Side-chain replacements in an antibody Fv directed at a SpoVG family protein

A surface rich in charged and amide side chains poses a difficult chemical problem, because a binder must compensate for the water it strips from each polar group it covers. The site considered here, on a bacterial SpoVG family protein, was of this kind. Its helical portion mixed glutamate, arginine, glutamine and asparagine with scattered nonpolar residues, and neighbouring strands and loops added further charges.

Target sequence: MATPKNIQQDIPTPQVEARIDRLVDGDFKTKAYASATIAGAFAVHGIRIIESDKGRFVSMPQESYQKHGQTKYNDTFHAITAEARTALVEAVNTAYEQKLREQQEQNSQQAMSQQM

Starting Fv, heavy and light variable domains: VH: QVQLVQSGAEVKKPGASVKVSCKASGYTFTFYAMNWVRQAPGQGLEWMGEIYPSSGKTYYDEKFQGRVTMTRDTSISTAYMELSRLRSDDTAVYYCARLILGSYGSLDYWGQGTTVTVSS VL: DIQMTQSPSFLSASVGDRVTITCRASQSIDNYLAWYQQKPEKAPKRLIYKASSLASGVPSRFSGSGSGTEFTLTISSLQPEDFATYYCQQTLHGKSTFGQGTKLEIK

A model of the two together, with the target as the first chain:
């Protein structure tokens, strides 16, 4: 039996739940740190939400090392299927957007209570 | 480059419905909410509502509650605004605009606008 | 509902003038205030967000200030391309609301 190039095997996409561990204040490209729970059984920490002029992306946890006098980075965790990558990125972004909305709602409530 | 391209002008009779489309490109559509804002001739800007494309969750101004429906199709990066039971005072230019929560809910990119004319 | 009141509604000025437009909120909106420029027959363009942060690509002659209920947009040296209508927007409370606009015309 020949194996077609790029055939996607029927591997179930694991359930991914994400949360924002903290929002980053100030004028930095890193906007938040996140964690994810994979398949209800594994926790991943050190995920970052990056926003710049080139757009928002979700950065995997990394370790640094030196090469030719420059700091380089390796991911310590990443998805190996497109479906898993999409599930992880969407879960993290959803958590980030929800956290920002919660912050706005808190500020709205504070502003209203001060203006009785 | 972020771009929001809206459907063309519409002429409608009172009582009809209109559905305006807004196709997004140059960014990840599900990462940002889409707002709808209208402007009657010679008037200011009026916020109508917003949709979060990832969840489909919507928030409407009470003025339009029951008449407006905002939807999206994430497979083609397109948001829709449908307004039913049109009246002459719904004549306006309708804009889609991208909301950026990290900039405290400001609208950083706008579509070109869709003119909807409601006349008998 | 939060009312956003701009003043003046209409302003006539000359190239090179310093122009100030104010926006008042009926309740505190912290710094959840954006400013937009709209030219005839065009979509609005964001100038300022978070009350005082300059949007990318916007000339530095534009600046914003204020918090709470009182906000200003300042154009330090008016250029010919700045003649437009300006809107403020609050984005903190419930449904977002815009000011009624300030039309800035050539004198």
């Amino acid at each position: 039996m020949a194996t077609p190039k790029n055939i996607q095997q029927d591997i179930p996409t694991p359930q991914v739940e994400a949360r924002i561990d903290r929002l980053v204040d100030g004028d930095f490209k890193t906007k938040a740190y996140a964690s994810a729970t994979i398949a209800g059984a594994f926790a991943v920490h050190g995920i970052r939400i990056i926003e710049s002029d080139k757009g928002r992306f979700v950065s995997m946890p990394q370790e640094s090392y030196q090469k030719h006098g420059q700091t380089k980075y390796n991911d310590t965790f990443h998805a190996i299927t497109a479906e898993a990558r999409t599930a992880l990125v969407e879960a993290v972004n959803t958590a980030y957007e929800q956290k920002l909305r919660e912050q706005q709602e808190q500020n709205s409530q504070q502003a209203m209570s001060q203006q009785m | 480059q972020v771009q929001l391209v809206q459907s063309g002008a519409e002429v409608k009779k009172p009582g009809a419905s209109v559905k305006v489309s807004c196709k997004a490109s140059g960014y990840t559509f599900t990462f940002y909410a889409m707002n709808w804002v209208r402007q009657a001739p010679g008037q200011g800007l009026e916020w109508m509502g917003e949709i979060y494309p990832s969840s489909g969750k919507t928030y409407y101004d009470e003025k339009f509650q029951g008449r407006v429906t905002m939807t999206r199709d994430t497979s083609i990066s397109t948001a829709y605004m449908e307004l039913s039971r049109l009246r002459s005072d719904d004549t306006a230019v309708y804009y889609c605009a991208r909301l950026i929560l990290g900039s405290y809910g400001s609208l950083d990119y706008w579509g070109q606008g869709t003119t909807v004319t409601v006349s008998s | 509902d939060i009312q956003m009141t701009q003043s003046p509604s209409f302003l006539s000025a000359s190239v090179g003038d310093r122009v100030t437009i104010t926006c008042r909120a009926s309740q505190s909106i912290d710094n959840y205030l954006a400013w937009y420029q709209q030219k005839p027959e065009k979509a609005p363009k964001r100038l300022i967000y978070k009350a005082s942060s300059l949007a990318s690509g916007v000339p530095s002659r534009f600046s914003g200030s204020g918090s709470g209920t009182e906000f200003t947009l300042t154009i330090s040296s008016l250029q010919p391309e700045d003649f437009a209508t300006y809107y403020c927007q609050q984005t903190l409370h419930g449904k977002s609301t815009f000011g009624q606009g300030t039309k800035l015309e050539i004198k």

All structures and binding effects described here were computed, and none came from measurement. Binder residues carry the prefix H: or L: for the heavy or light chain, and target residues carry none. Numbering is sequential along each chain and follows no antibody scheme. Each design was made from, and compared with, the best sequence up to that point, termed the template.

1. Applied to the starting Fv, L:Y32F was predicted to be strongly detrimental to binding. In CDR-L1, L:Tyr32 had rested against Gln104 and hydrogen-bonded to Asn107, whereas the variant could not be placed on the target with confidence. Since phenylalanine lacks only the hydroxyl, that group probably mattered for pairing with this amide-rich surface.

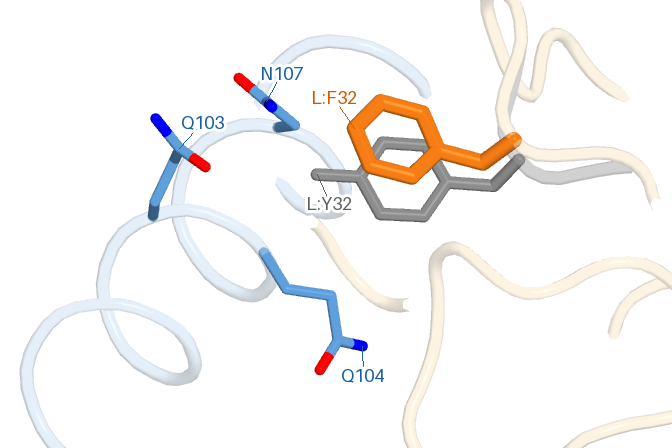
L:Y32F laid onto the template's pose, with the old side chain in gray, the new one in orange, and target residues Gln103, Gln104 and Asn107 in blue. These views use one predicted model apiece and draw its polar contacts as dashes; a bond that most other predictions lack is treated as absent in the text.

2. Carrying H:Y32D, the modelled complex appeared far less stable than that of the template. H:Tyr32 of CDR-H1 had hydrogen-bonded to Glu51 and lain against Arg56, both on the target's strands. No reliable pose emerged with aspartate, which lacks the reach and flat face of tyrosine and may also have been repelled by Glu51.

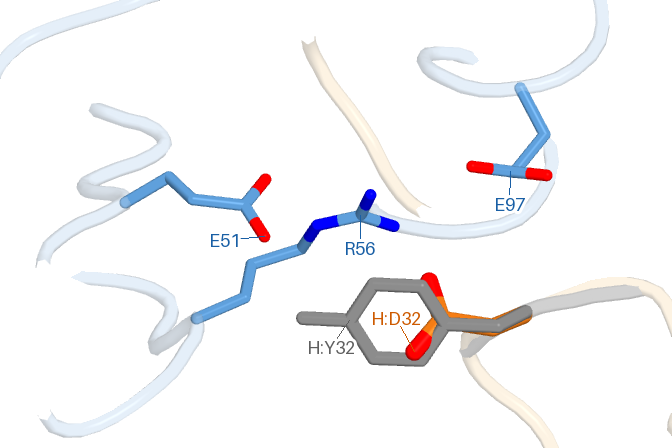
H:Y32D laid onto the template's pose, beside target residues Glu51, Arg56 and Glu97.

3. H:G102A, compared with the template, was predicted to enhance affinity. H:Gly102 in CDR-H3 had only grazed Leu100, while alanine lightly touched Tyr96 as well. The added methyl group may have suited this nonpolar patch or restrained the loop, although such faint contacts did not settle the cause. This design became the template.

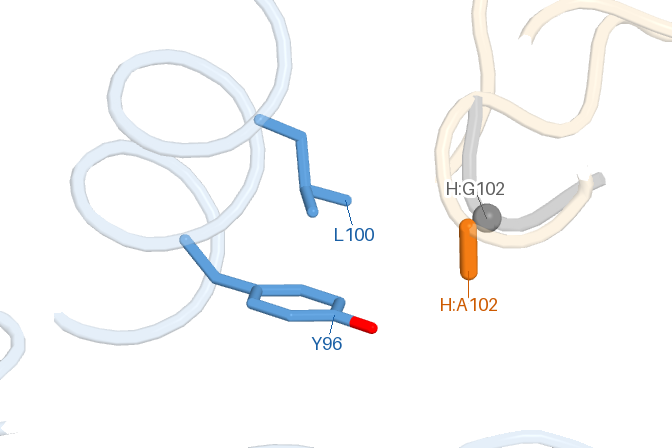
H:G102A with target residues Tyr96 and Leu100.

4. In predicted binding, the L:L92S variant fell far short of the template. L:Leu92 of CDR-L3 had packed against Gln104, Asn107 and Ser108 while its backbone hydrogen-bonded to Gln104. Serine left the binding arrangement uncertain. It offers the same backbone groups, so the loss suggested that the leucine side chain helped seat the loop.

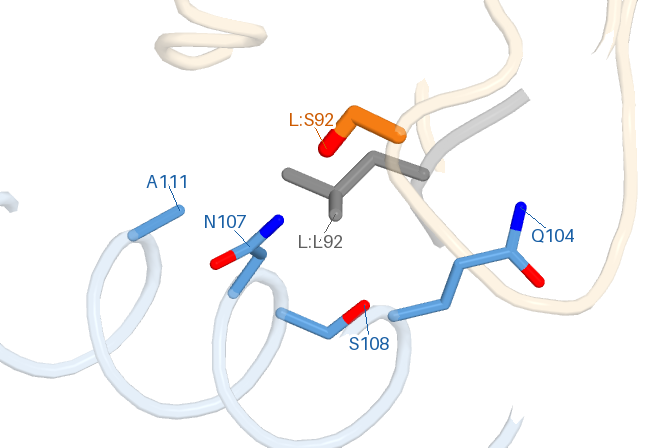
L:L92S with target residues Gln104, Asn107, Ser108 and Ala111.

5. The L:L92R variant was expected to bind much less tightly than the template. The fit of leucine against Gln104, Asn107 and Ser108 gave way to no dependable pose. With a small polar residue and a long charged one both faring badly, the position seemed to prefer compact nonpolar bulk, despite its polar neighbours.

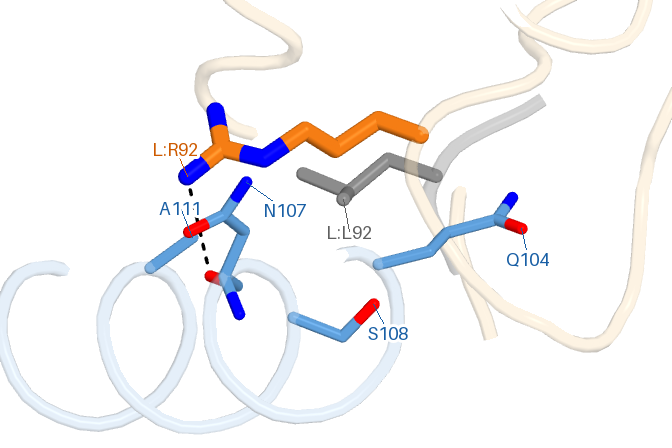
L:L92R with target residues Gln104, Asn107, Ser108 and Ala111.

6. Introduced into CDR-H3, H:Y104W was predicted to be detrimental to binding. Tyrosine and tryptophan alike made only glancing contact with Gln103, so the contacts did not explain the decline. The larger ring may have been harder to accommodate within the loop.

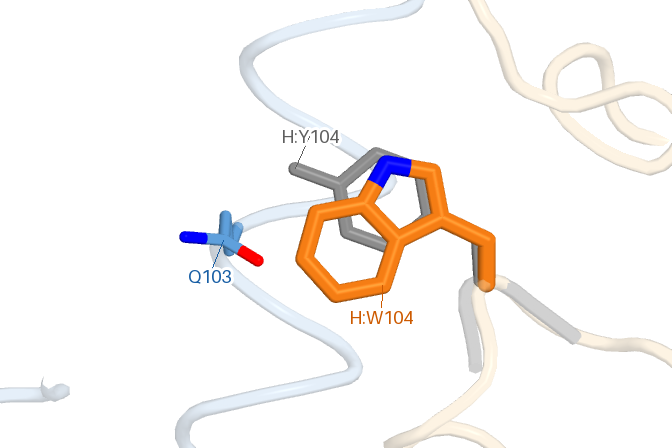
H:Y104W with target residue Gln103.

7. With H:Y32N, the computed complex appeared less stable than that of the template. Asparagine gave up the tyrosine's hydrogen bond to Glu51 and its packing against Arg56, instead making a backbone hydrogen bond to Glu97. The penalty was milder than with the similarly sized aspartate, perhaps because the amide is uncharged, but the new bond apparently did not replace what the tyrosine had supplied.

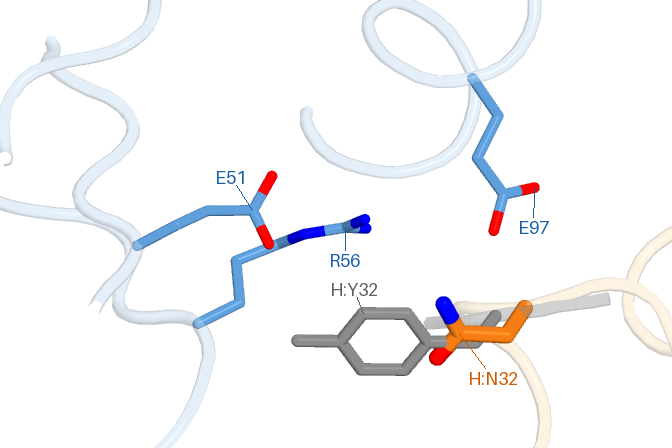
H:Y32N with target residues Glu51, Arg56 and Glu97.

8. L:S28H was predicted to leave affinity about where it stood in the template. In CDR-L1, L:Ser28 had brushed Ala111 and Gln115, whereas histidine packed against Ala111 and formed a backbone hydrogen bond to Gln115. Closer contact brought no clear benefit, possibly because ordering and desolvating the larger side chain offset the gain. Serine was retained.

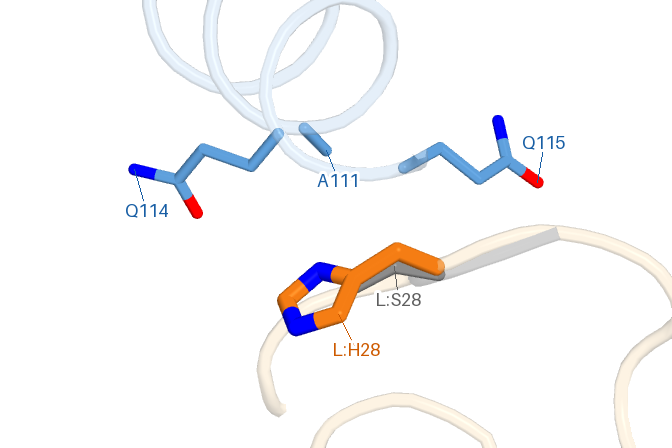
L:S28H with target residues Ala111, Gln114 and Gln115.

9. The modelled binding of the H:Y32T variant was far poorer than that of the template. No trustworthy pose was obtained to compare with the tyrosine's contacts at Glu51 and Arg56. Threonine keeps a hydroxyl but holds it close to the backbone, presumably too far from Glu51, and has no ring to lay against Arg56.

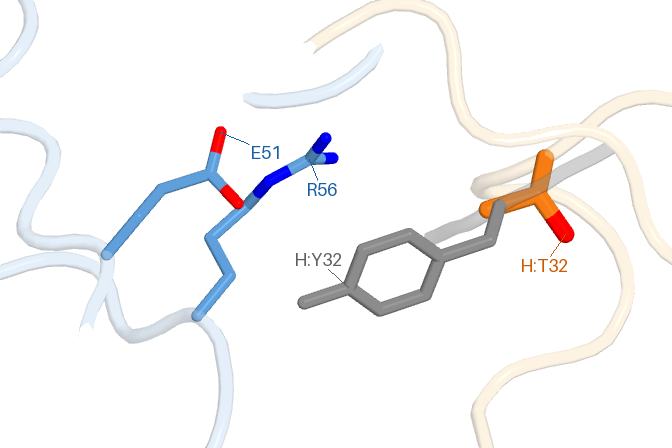
H:Y32T with target residues Glu51 and Arg56.

10. The H:F31R variant was computed to bind much more weakly than the template. H:Phe31 of CDR-H1 had nestled against Arg56, Val89 and Asn93, with a backbone hydrogen bond to Arg56. The variant's position on the target remained unresolved. Arginine plausibly sacrificed the aromatic packing while bringing a positive charge close to that of Arg56.

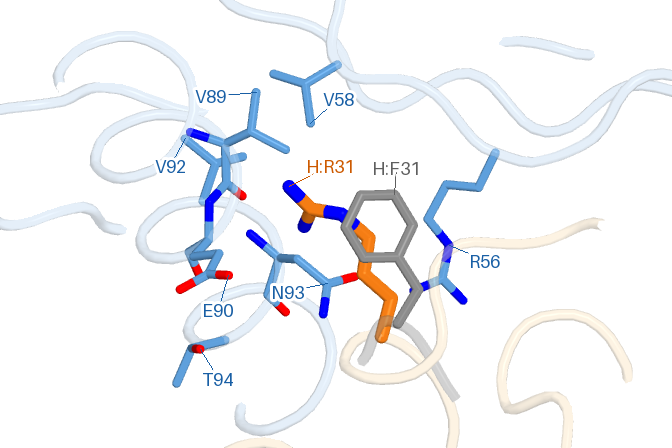
H:F31R laid onto the template's pose, with target residues including Arg56, Val89, Glu90 and Asn93.

11. Applied to the template, H:Y32S was predicted to be highly unfavourable for binding. Serine yielded no well-defined complex in place of the one in which tyrosine engaged Glu51 and Arg56. Aspartate, asparagine, threonine and serine had thus all fallen short, implying that polarity could not substitute for the length and aromatic surface of tyrosine.

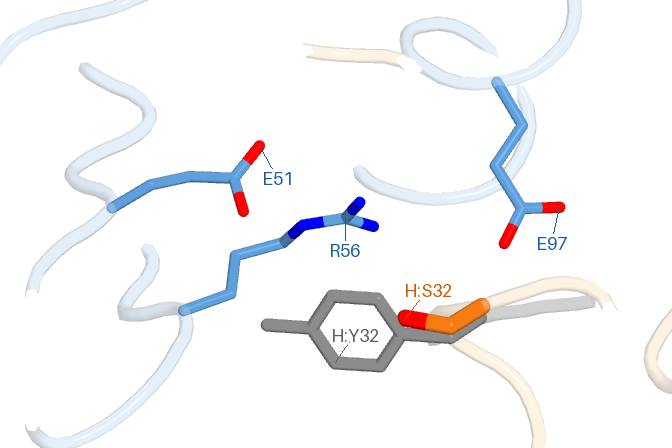
H:Y32S with target residues Glu51, Arg56 and Glu97.

12. Carrying H:Y59D, the modelled complex appeared more stable than that of the template. H:Tyr59 in CDR-H2 had leaned on Arg101, whereas aspartate kept no consistent contact with the target. Elsewhere, H:Tyr32 and H:Ile100 gained packing against Glu51, and H:Ala102 against Lys31. Removing the ring may have let the heavy chain settle differently, and a negative charge near Arg101 may have helped at a distance. This design, which also contained H:G102A, became the template.

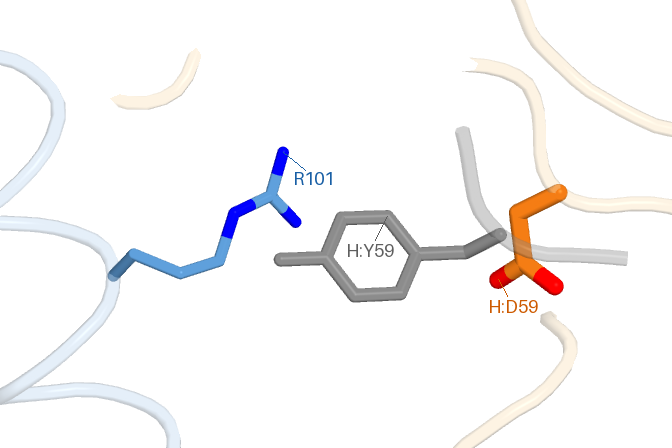
H:Y59D with target residue Arg101.

13. H:Y52W, compared with the template, was predicted to reduce affinity sharply. H:Tyr52 of CDR-H2 had both packed against Arg101 and hydrogen-bonded to it, and tryptophan preserved only the packing. The contact of H:Ile100 with Glu51 and a hydrogen bond between L:Ser56 and Asp53 also disappeared. The indole has no oxygen to accept a hydrogen bond from arginine, and its bulk may have shifted the wider interface.

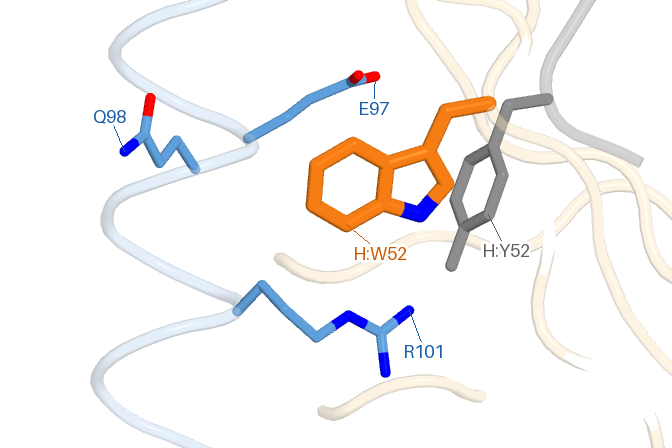
H:Y52W with target residues Glu97, Gln98 and Arg101.

14. In predicted binding, the H:I100N variant outperformed the template. H:Ile100 of CDR-H3 had packed against Glu51, while asparagine only skimmed Glu51 and Arg56. H:Thr30 gained a hydrogen bond to Glu90, and H:Phe31 a backbone hydrogen bond to Asn93, although H:Ala102 lost its packing against Lys31 and L:Lys50 its salt bridge with Asp27. An amide may have been more compatible with these charged neighbours than a hydrocarbon, but the benefit could equally have arisen from the rearranged contacts. The replacement was kept.

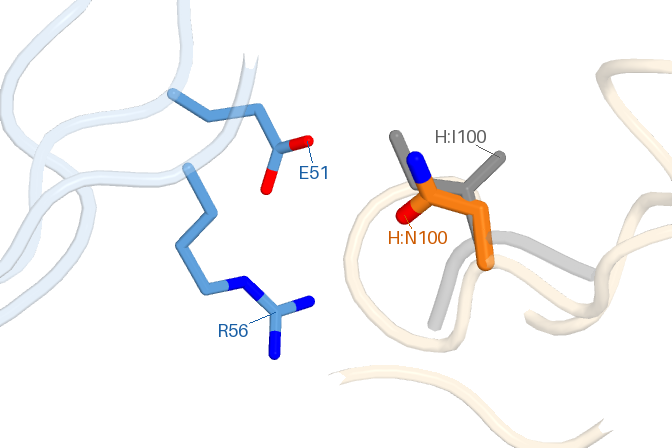
H:I100N with target residues Glu51 and Arg56.

The highest-ranked variant of the series was design 14, H:Y59D + H:I100N + H:G102A. It was predicted to bind far better than the starting Fv, and its interface was modelled with confidence.

Final sequence: VH: QVQLVQSGAEVKKPGASVKVSCKASGYTFTFYAMNWVRQAPGQGLEWMGEIYPSSGKTDYDEKFQGRVTMTRDTSISTAYMELSRLRSDDTAVYYCARLNLASYGSLDYWGQGTTVTVSS VL: DIQMTQSPSFLSASVGDRVTITCRASQSIDNYLAWYQQKPEKAPKRLIYKASSLASGVPSRFSGSGSGTEFTLTISSLQPEDFATYYCQQTLHGKSTFGQGTKLEIK

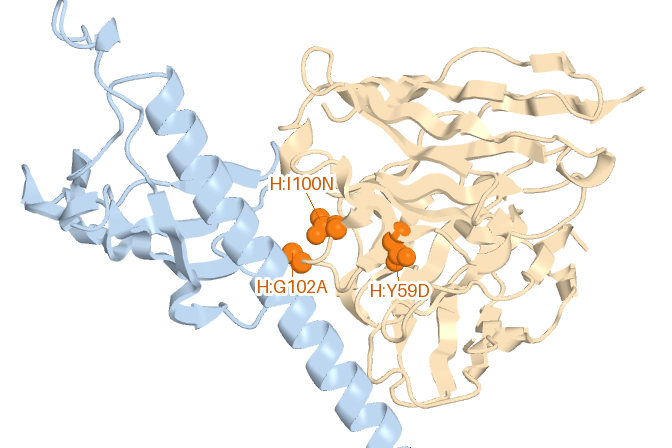
The whole final complex, with the target in pale blue, the binder in pale orange, and the side chains changed by H:Y59D + H:I100N + H:G102A as orange spheres.

Taken together, the predictions favoured a binder that engaged both the strands and the helical surface. In CDR-H1, they favoured an aromatic ring at H:31 against Arg56, Val89 and Asn93, and a tyrosine at H:32, which in the final model hydrogen-bonded to Glu51 and the backbone of Arg56. In the light chain, they favoured tyrosine at L:32, with its hydroxyl available to Asn107, and a leucine-like side chain at L:92. H:Leu101 against Glu97, Leu100 and Arg101 also carried the interface, as did L:His93 against Ser108 and Met112, H:Thr30 at Glu90 and L:Gln27 at Gln115, although none of these was varied.

Around these positions, the models preferred alanine at H:102, aspartate at H:59 and asparagine at H:100, none of which made extensive contact itself, and they accepted either serine or histidine at L:28. They disfavoured short polar residues at H:32, removal of the L:Tyr32 hydroxyl, serine or arginine at L:92, arginine at H:31, and enlargement of H:Tyr52 or H:Tyr104 to tryptophan.